Side-chain changes in a minibinder against a Streptomyces GntR family transcriptional regulator

The starting design was a 93-residue helical minibinder, modelled against a GntR family transcriptional regulator from Streptomyces. It lay across the target's helices and a short loop, using mainly its own first, third and fourth helices. All structures and binding effects described here were computed, and none was measured.

Target sequence: MALKAAGRTSLVDSAVEQLRAQLADGEWAVGDRIPTEHELAQQLGVGRNTVREAVRVLVHAGLLESRQGNGTFVRSTADPTAVLRGVRHAGAADVLELRVALEAEAARLAAVRRDTHDLLRLRAALTTLREEGDRDADADLAFHLAVVGATHNAAFVEVYRFFSTQVHEVLVEALGDREMPPVDIDAHEALVEAVEAGDPEAAERQARELLRVPLETIAALPEQNR

Starting design: DELRERFRKAFRKIKEFRDNDEFQEELIEELRNSDNPALREAAEVLESMEGEERYLGIISIVFYLFEKLSEEDPEAARRFVEMLERLIEEFRR

Modelled complex:
């Protein structure tokens, strides 16, 4: 096994990274046609099949677009991997501060825009959080996604979905062997009640209160852990 | 009680299908086709979701339905758990 050359997957990963770099450097702008697979194979020093697989990865990621019979074009230069790295480097205190801002506004909008299906989803998420409670990352995430979903703002949902994938990791890293405070189920219920009542100011206030103890917990950590 | 323990066992197994779109779609179809209006309403909530959001919606809804049915119609709760167990067995491979 160790005596074999690196597999084609390894070359595909290298090609993907080089093509990402071209997009990030601005060598190709949104709407540009990129070089053909043959030309890229020559430039990268790899086989055409390796390039084809690398392009397919980037098409799936939304950075490139195949136009049947007309070549491959830049669809977006926004690299979500770079955004995720920025969030991880910001530290837990900054991540939680941003979480408060997003969730407080989501709560305010949800109180205005929720419908009966949103309320069912919220009550279901609260039930699961109550029963599966402390340290169940899935239950906590389901609750907050239900609030964000009730805003009926597709851009908000997409941004929050990317953000939320990092919150858990950042908090776990910051805490090390320490435990996060128990879930405050009464605070979660108070938020749901405010949204049900259609009271945007109360919903915003309850969302901020919900995150107060987690923020204080992180603020009390040694500086290297923040 | 015994039914609650069976439900919690099934619930833990459902989490193993986090990345299984076919299981999740079949579960939603079972809810859609139920005689019970609470299950049909739950299906409506889940139908437009996909990916991670759908999985998280399912774990919330399944627990909620079990608690609701247990209070309102214990026989419906039993049938619901039996449906979950049957579906899990179908997809274990």
């Amino acid at each position: 096994m160790a005596l074999k050359a690196a597999g084609r997957t390894s070359l595909v990963d290298s090609a993907v990274e080089q093509l990402r770099a071209q997009l990030a450097d601005g060598e190709w702008a949104v709407g540009d046609r990129i070089p053909t697979e043959h030309e890229l194979a020559q430039q990268l020093g790899v086989g055409r099949n390796t390039v084809r697989e690398a392009v397919r990865v980037l098409v799936h990621a939304g950075l490139l677009e195949s136009r049947q019979g007309n070549g491959t074009f830049v669809r977006s230069t926004a690299d979500p991997t770079a955004v995720l790295r920025g969030v991880r480097h910001a530290g837990a205190a900054d991540v939680l501060e941003l979480r408060v801002a997003l969730e407080a506004e989501a709560a305010r909008l949800a109180a205005v825009r929720r419908d009966t299906h949103d309320l069912l989803r919220l009550r279901a998420a609260l039930t699961t959080l109550r029963e599966e409670g402390d340290r169940d990352a899935d239950a906590d995430l389901a609750f907050h996604l239900a609030v964000v979903g009730a805003t009926h703002n597709a851009a908000f949902v997409e941004v929050y979905r990317f953000f939320s994938t990092q919150v858990h990791e950042v908090l776990v890293e910051a805490l090390g062997d320490r435990e996060m405070p128990p879930v405050d189920i009464d605070a979660h219920e108070a938020l749901v009640e405010a949204v049900e009542a259609g009271d945007p100011e109360a919903a915003e206030r309850q969302a901020r209160e919900l995150l107060r103890v987690p923020l204080e917990t992180i603020a009390a950590l040694p500086e290297q852990n923040r | 009680d015994e039914l609650r323990e069976r439900f919690r066992k099934a619930f833990r197994k459902i989490k193993e299908f986090r990345d299984n779109d076919e299981f999740q779609e079949e579960l939603i179809e079972e809810l859609r086709n139920s005689d019970n209006p609470a299950l049909r309403e739950a299906a409506e909530v889940l139908e437009s979701m996909e990916g991670e959001e759908r999985y998280l919606g399912i774990i919330s809804i399944v627990f909620y339905l079990f608690e609701k049915l247990s209070e309102e119609d214990p026989e419906a709760a039993r049938r619901f758990v039996e449906m979950l167990e049957r579906l899990i067995e179908e997809f274990r491979r």

Binder helix 4 ran through the middle of the site, with L56 against target D138, L141 and A142, F63 against T128, E131 and E132, and Y64 against L120 and A124. On one flank, binder R8, K15 and R18 formed salt bridges with the target's acidic E131, E132, D136 and D138. On the other, binder helix 3 met target H117 and L120. Each design was made from and compared with the best so far, termed the incumbent, which was initially the starting design. All changes refer to binder residues.

The first design combined A42M, Y55F and F63Y, and in the prediction it looked like a wash. M42 settled against target L120, which alanine had only grazed. Y63 kept the ring's contacts and added a hydrogen bond to target E132, while F55, lacking a hydroxyl, gave up the bond to D138. Gains and losses may have cancelled, and the changes were not kept.

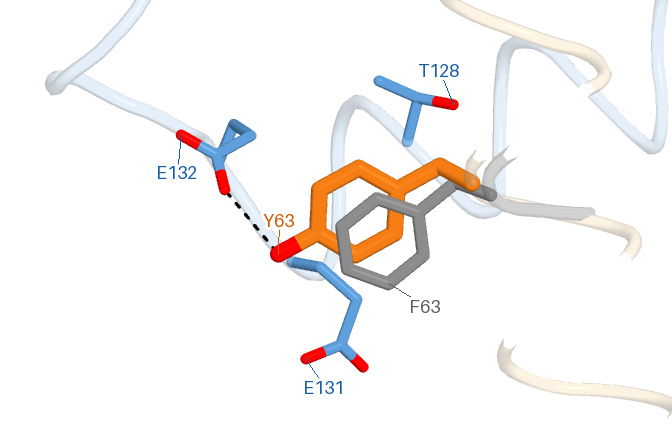
F63Y beside target T128, E131 and E132, with the old side chain in gray, the new one in orange and target residues in blue. Only one of the repeated predictions is pictured each time, with dashes for its possible hydrogen bonds; the text goes by what most predictions agree on, which may be fewer bonds.

Carrying Q24F, L56S and F63H, the binder was severely impaired in predicted binding. It could not be placed reliably on the target. Q24, in helix 2, had made no lasting contact, but the other changes put polar groups in place of hydrophobic ones on helix 4, plausibly weakening the central packing.

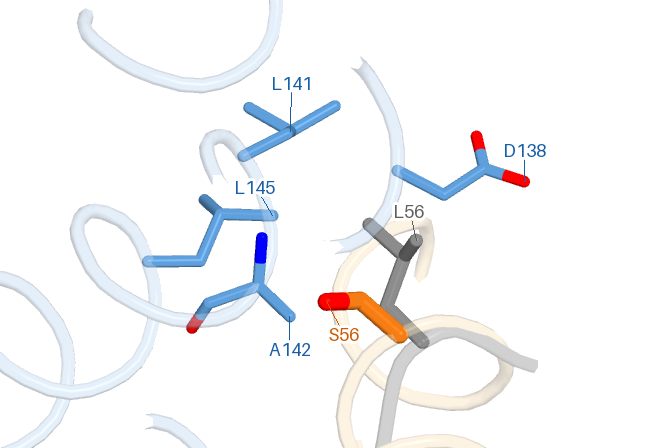
L56S overlaid on the earlier pose, near target D138, L141, A142 and L145.

The interaction made by the F11L, R18K and L56Q variant was computed to lose a great deal of strength. No dependable binding arrangement emerged. Binder F11 had rested on target E132 and R18 had paired with D138. A polar amide at position 56 may suit L141 and A142 poorly, although its effect was not isolated.

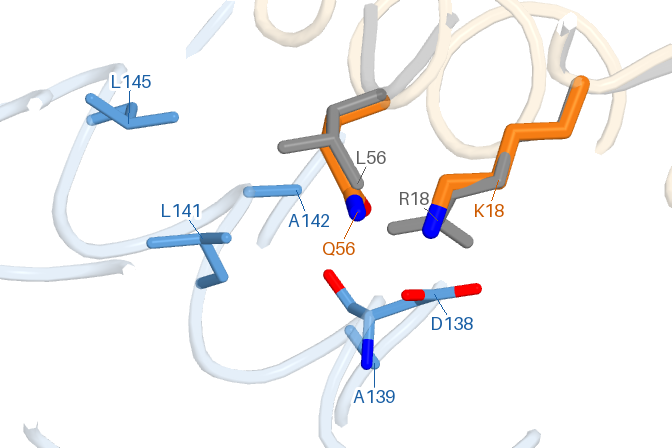
L56Q and R18K overlaid on the earlier pose, near target D138, A139, L141, A142 and L145.

Our calculations indicated that E44H, V45Y and I61A together strongly disfavored complex formation. The binder's position was again uncertain. In the incumbent, E44 hydrogen-bonded to target H117, V45 lay against H117 and L120, and I61 touched A124. Tyrosine may have crowded the helix 3 contact while alanine left a gap nearby.

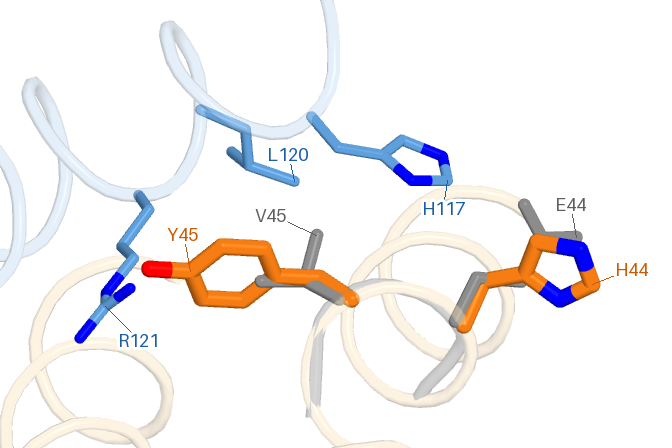
V45Y and E44H overlaid on the earlier pose, near target H117, L120 and R121.

Upon F63M alone, the complex was predicted to form more readily. Methionine kept the contacts with target T128, E131 and E132 and extended them to T127, perhaps because a flexible chain can follow the carbon-rich parts of these polar residues. Binder K15 gained a salt bridge to E132, while I59 lost its backbone hydrogen bond to T128. This design became the incumbent.

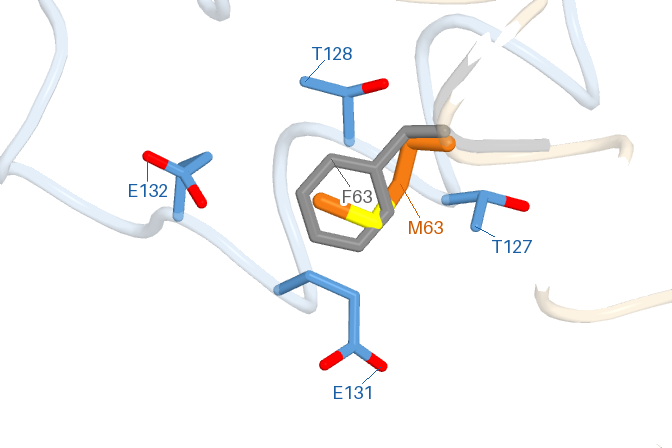
F63M among target T127, T128, E131 and E132.

The mutant with F17L, L39M and E53M looked like a step backward in the model. Positions 17 and 39 had no persistent target contact before or after. Binder E53, in helix 4, had lain along target R121 and formed a salt bridge with it, whereas methionine touched L145 instead. The lost charge pair was the most visible likely cause.

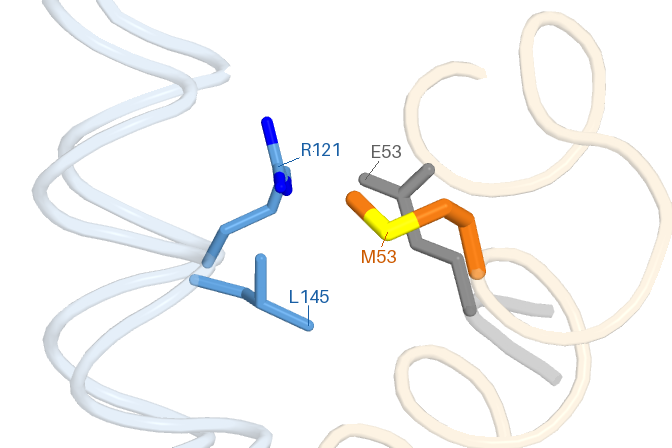
E53M with target R121 and L145.

With R8K, E44H and M49Y, the binder's expected binding fell far below the incumbent's. The shorter K8 lost the salt bridges to target E131 and E132, and H44 only brushed H117, to which glutamate had hydrogen-bonded. Y49, in the loop before helix 4, added a hydrogen bond to target R121, but binder E53 lost its hold on that arginine. Both flanks thus gave up charge pairs.

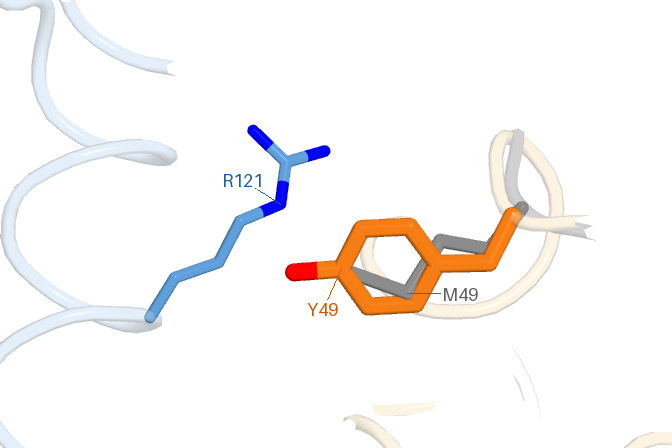
M49Y beside target R121, with the old binder overlaid on the new pose.

The variant with F11Q, E52K and E67D also lost much of its predicted strength. The model found no trustworthy placement. Binder E52 had sat near the like-charged target D138, so lysine might have seemed suitable. However, Q11 removed the ring that lay on E132, and D67 shortened the side chain touching T127 while keeping a negative charge near E131. The cause remained unresolved.

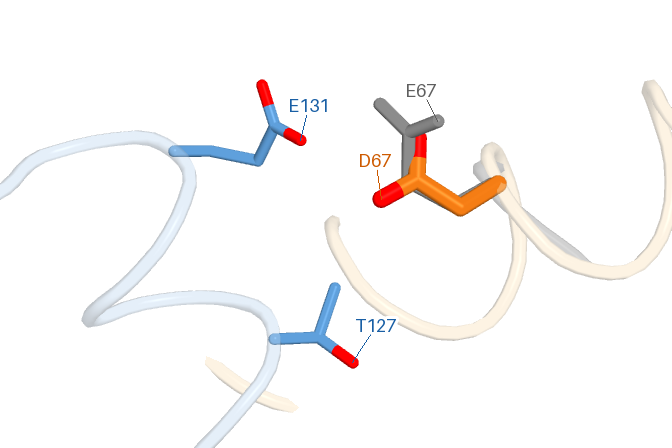
E67D overlaid on the earlier pose, near target T127 and E131.

By calculation, the single change E53K heavily disfavored the complex. Lysine made no stable target contact, and binder E44 also lost touch with target H117. Reversing the charge removed the salt bridge to R121 and probably introduced repulsion in its place.

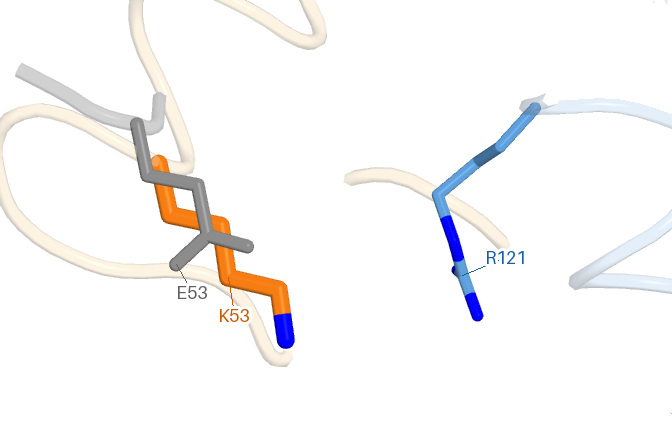
E53K beside target R121.

Upon E22A, the modelled complex formed about as readily as before. This helix 2 position had no lasting target contact with either side chain, which probably explains the tolerance. The change was not kept.

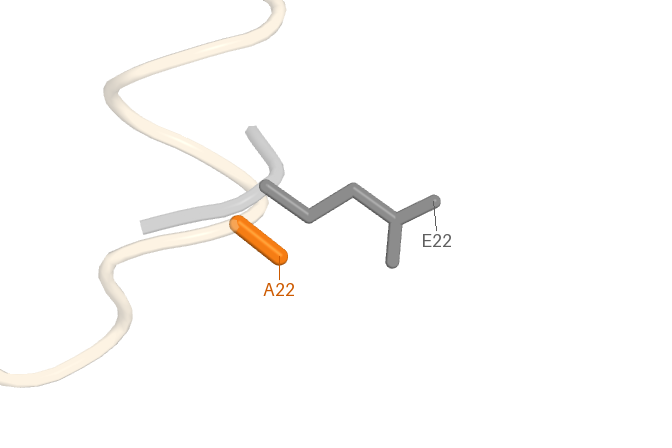
E22A, with no target residue close enough to be drawn.

The E90K mutant likewise looked no different in predicted binding. Neither residue at this helix 5 position engaged the target, so a charge reversal away from the interface appeared to matter little. The incumbent stood.

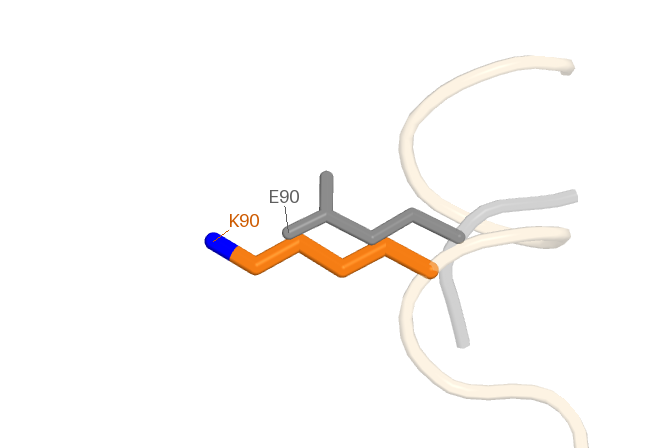
E90K, with no target residue near enough to appear.

Carrying only E53M, the binder was impaired in computed binding. Methionine again exchanged target R121 for L145, and binder E44 lost H117. The position 53 results suggested a preference governed by charge, with glutamate favored, neutral methionine costly and positive lysine far more so.

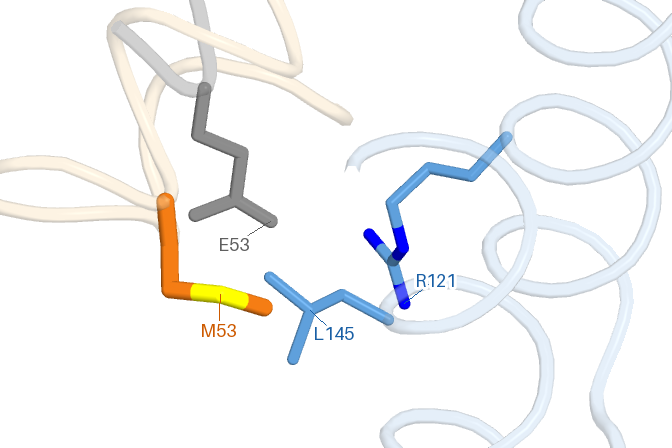
The single change E53M with target R121 and L145.

The interaction made by the F11L, E52R and L56I variant was predicted to weaken sharply. No convincing docked structure was obtained. Leucine replaced the ring on target E132, and isoleucine kept position 56 hydrophobic but altered its shape. As with lysine earlier, a positive residue at position 52, near target D138, did not rescue the combination.

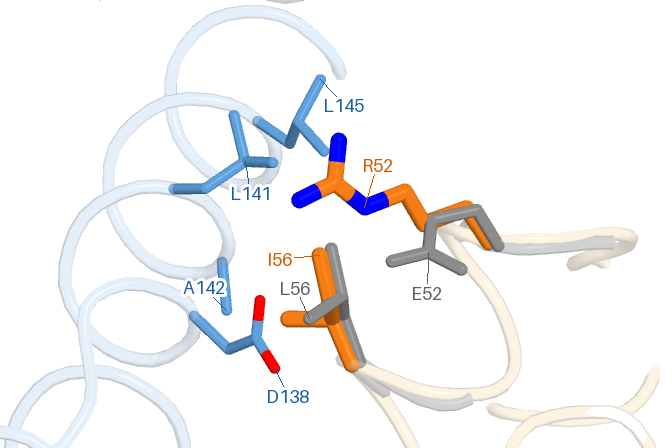
L56I and E52R overlaid on the earlier pose, near target D138, L141, A142 and L145.

Our calculations indicated that F11R, V45A and E67V together favored complex formation. R11 traded packing on target E132 for a salt bridge to D136. A45 still met H117 and L120 and gained a backbone hydrogen bond with R121, possibly through a closer approach. V67 lay against T127 and E131, removing a negative charge from beside the latter. Elsewhere, binder R4 paired with E131 and R8 bonded to its backbone, while E44 lost its hydrogen bond to H117. No single change could be credited, and all three passed into the new incumbent.

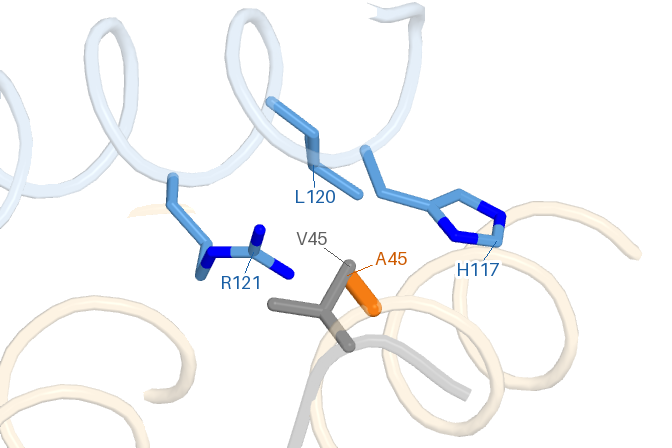
V45A beside target H117, L120 and R121.

Upon M63Y, the complex was expected to form about as readily as the incumbent's. Tyrosine gave up target T127 and T128 but hydrogen-bonded to E132, apparently an even trade. An aromatic ring was therefore acceptable here, although methionine was retained.

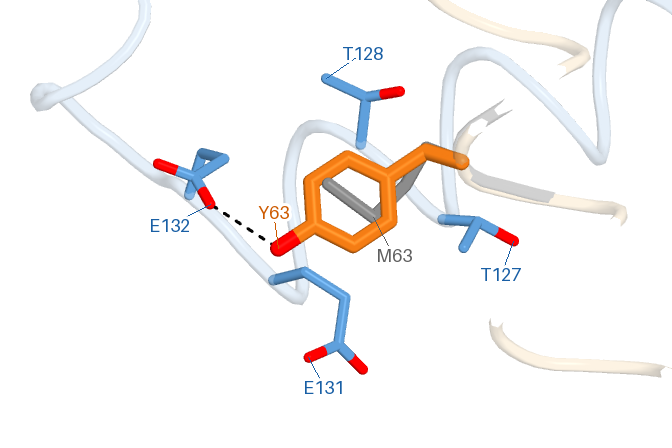
M63Y among target T127, T128, E131 and E132.

The mutant combining K15R, L56I and Y64A looked like a setback in the prediction. R15 preserved the salt bridge to target D136. I56 kept only A142, losing D138 and L141, and A64 touched A124 and T127 but no longer reached L120 or R123. Thinner packing along helix 4 was the likely cost.

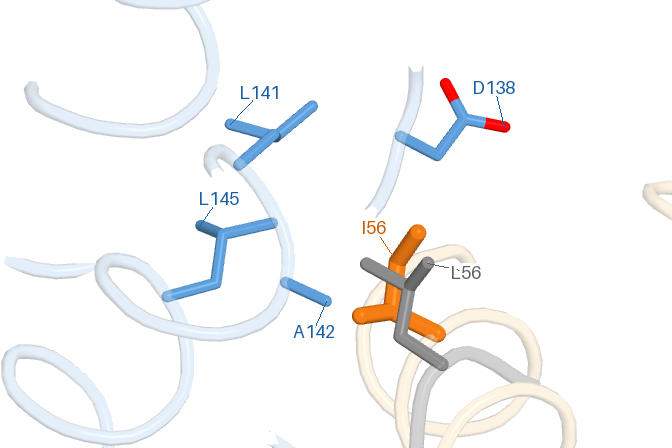
L56I near target D138, L141, A142 and L145.

With R11K, the binder's modelled binding declined. Lysine kept the salt bridge to target D136 and added one to E132, while binder R8 lost its bond to the E131 backbone. The contacts did not clearly explain the decline, though arginine's broader charged group may fit this loop better.

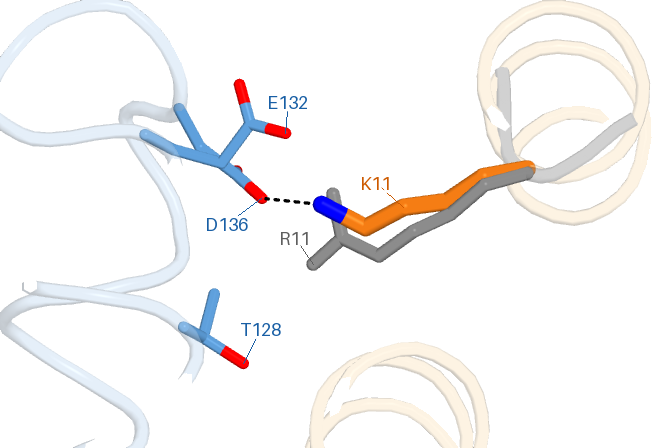
R11K near target T128, E132 and D136.

The interaction made by the V67F variant lost strength in the calculation. Phenylalanine touched target E131 but not T127, and binder A45 came away from L120. Binder R8 exchanged its backbone bond for a salt bridge to E131, and E53 lay near the like-charged target E158. The bulky ring may have shifted the binder.

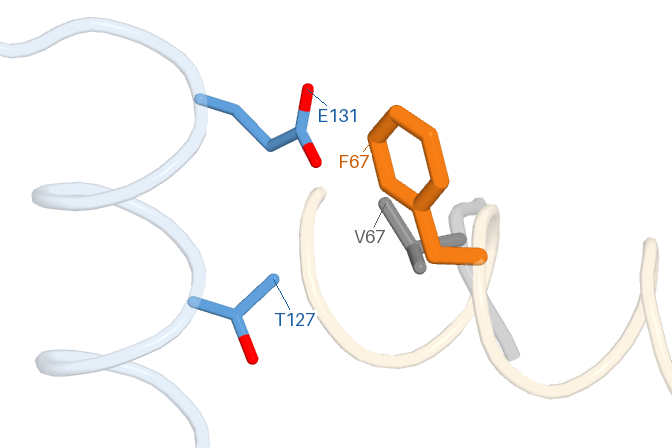
V67F beside target T127 and E131.

The best design overall carried F11R, V45A, F63M and E67V. Its predicted binding was far better than that of the starting design, and its interface was modelled with confidence.

Final design: DELRERFRKARRKIKEFRDNDEFQEELIEELRNSDNPALREAAEALESMEGEERYLGIISIVMYLFVKLSEEDPEAARRFVEMLERLIEEFRR

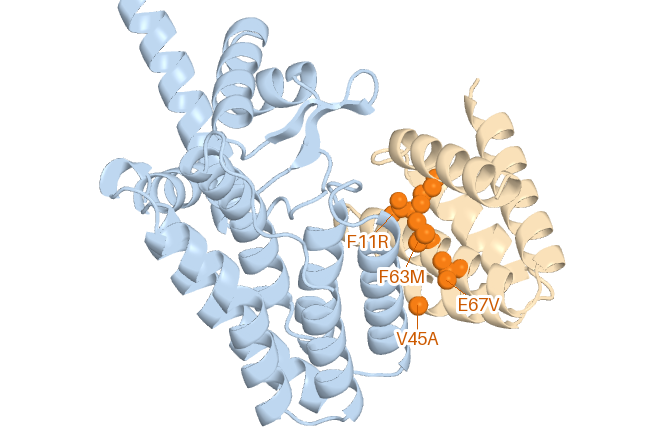
The final complex, with the target in pale blue, the binder in pale orange and side chains that differ from the start as orange spheres.

The predictions favored a binder with positive charges facing the target's acidic E131, E132, D136 and D138, supplied by R4, R8, R11, K15 and R18, with arginine preferred to lysine at position 11. Along helix 4 they favored Y55 bonding to target D138, L56 against L141 and A142, Y64 over L120, R123 and A124, methionine or tyrosine at 63, and a compact, uncharged V67 by T127. A small A45 suited the surface at target H117 and L120. The support for positions 45, 55, 56 and 64 came only from combined changes. Glutamate was favored at binder position 53, although its salt bridge to R121 was not among the final contacts. The predictions argued against methionine and especially lysine at 53 and phenylalanine at 67 and, less certainly, against replacing L56, introducing histidine at 44, enlarging residue 45 or shrinking Y64.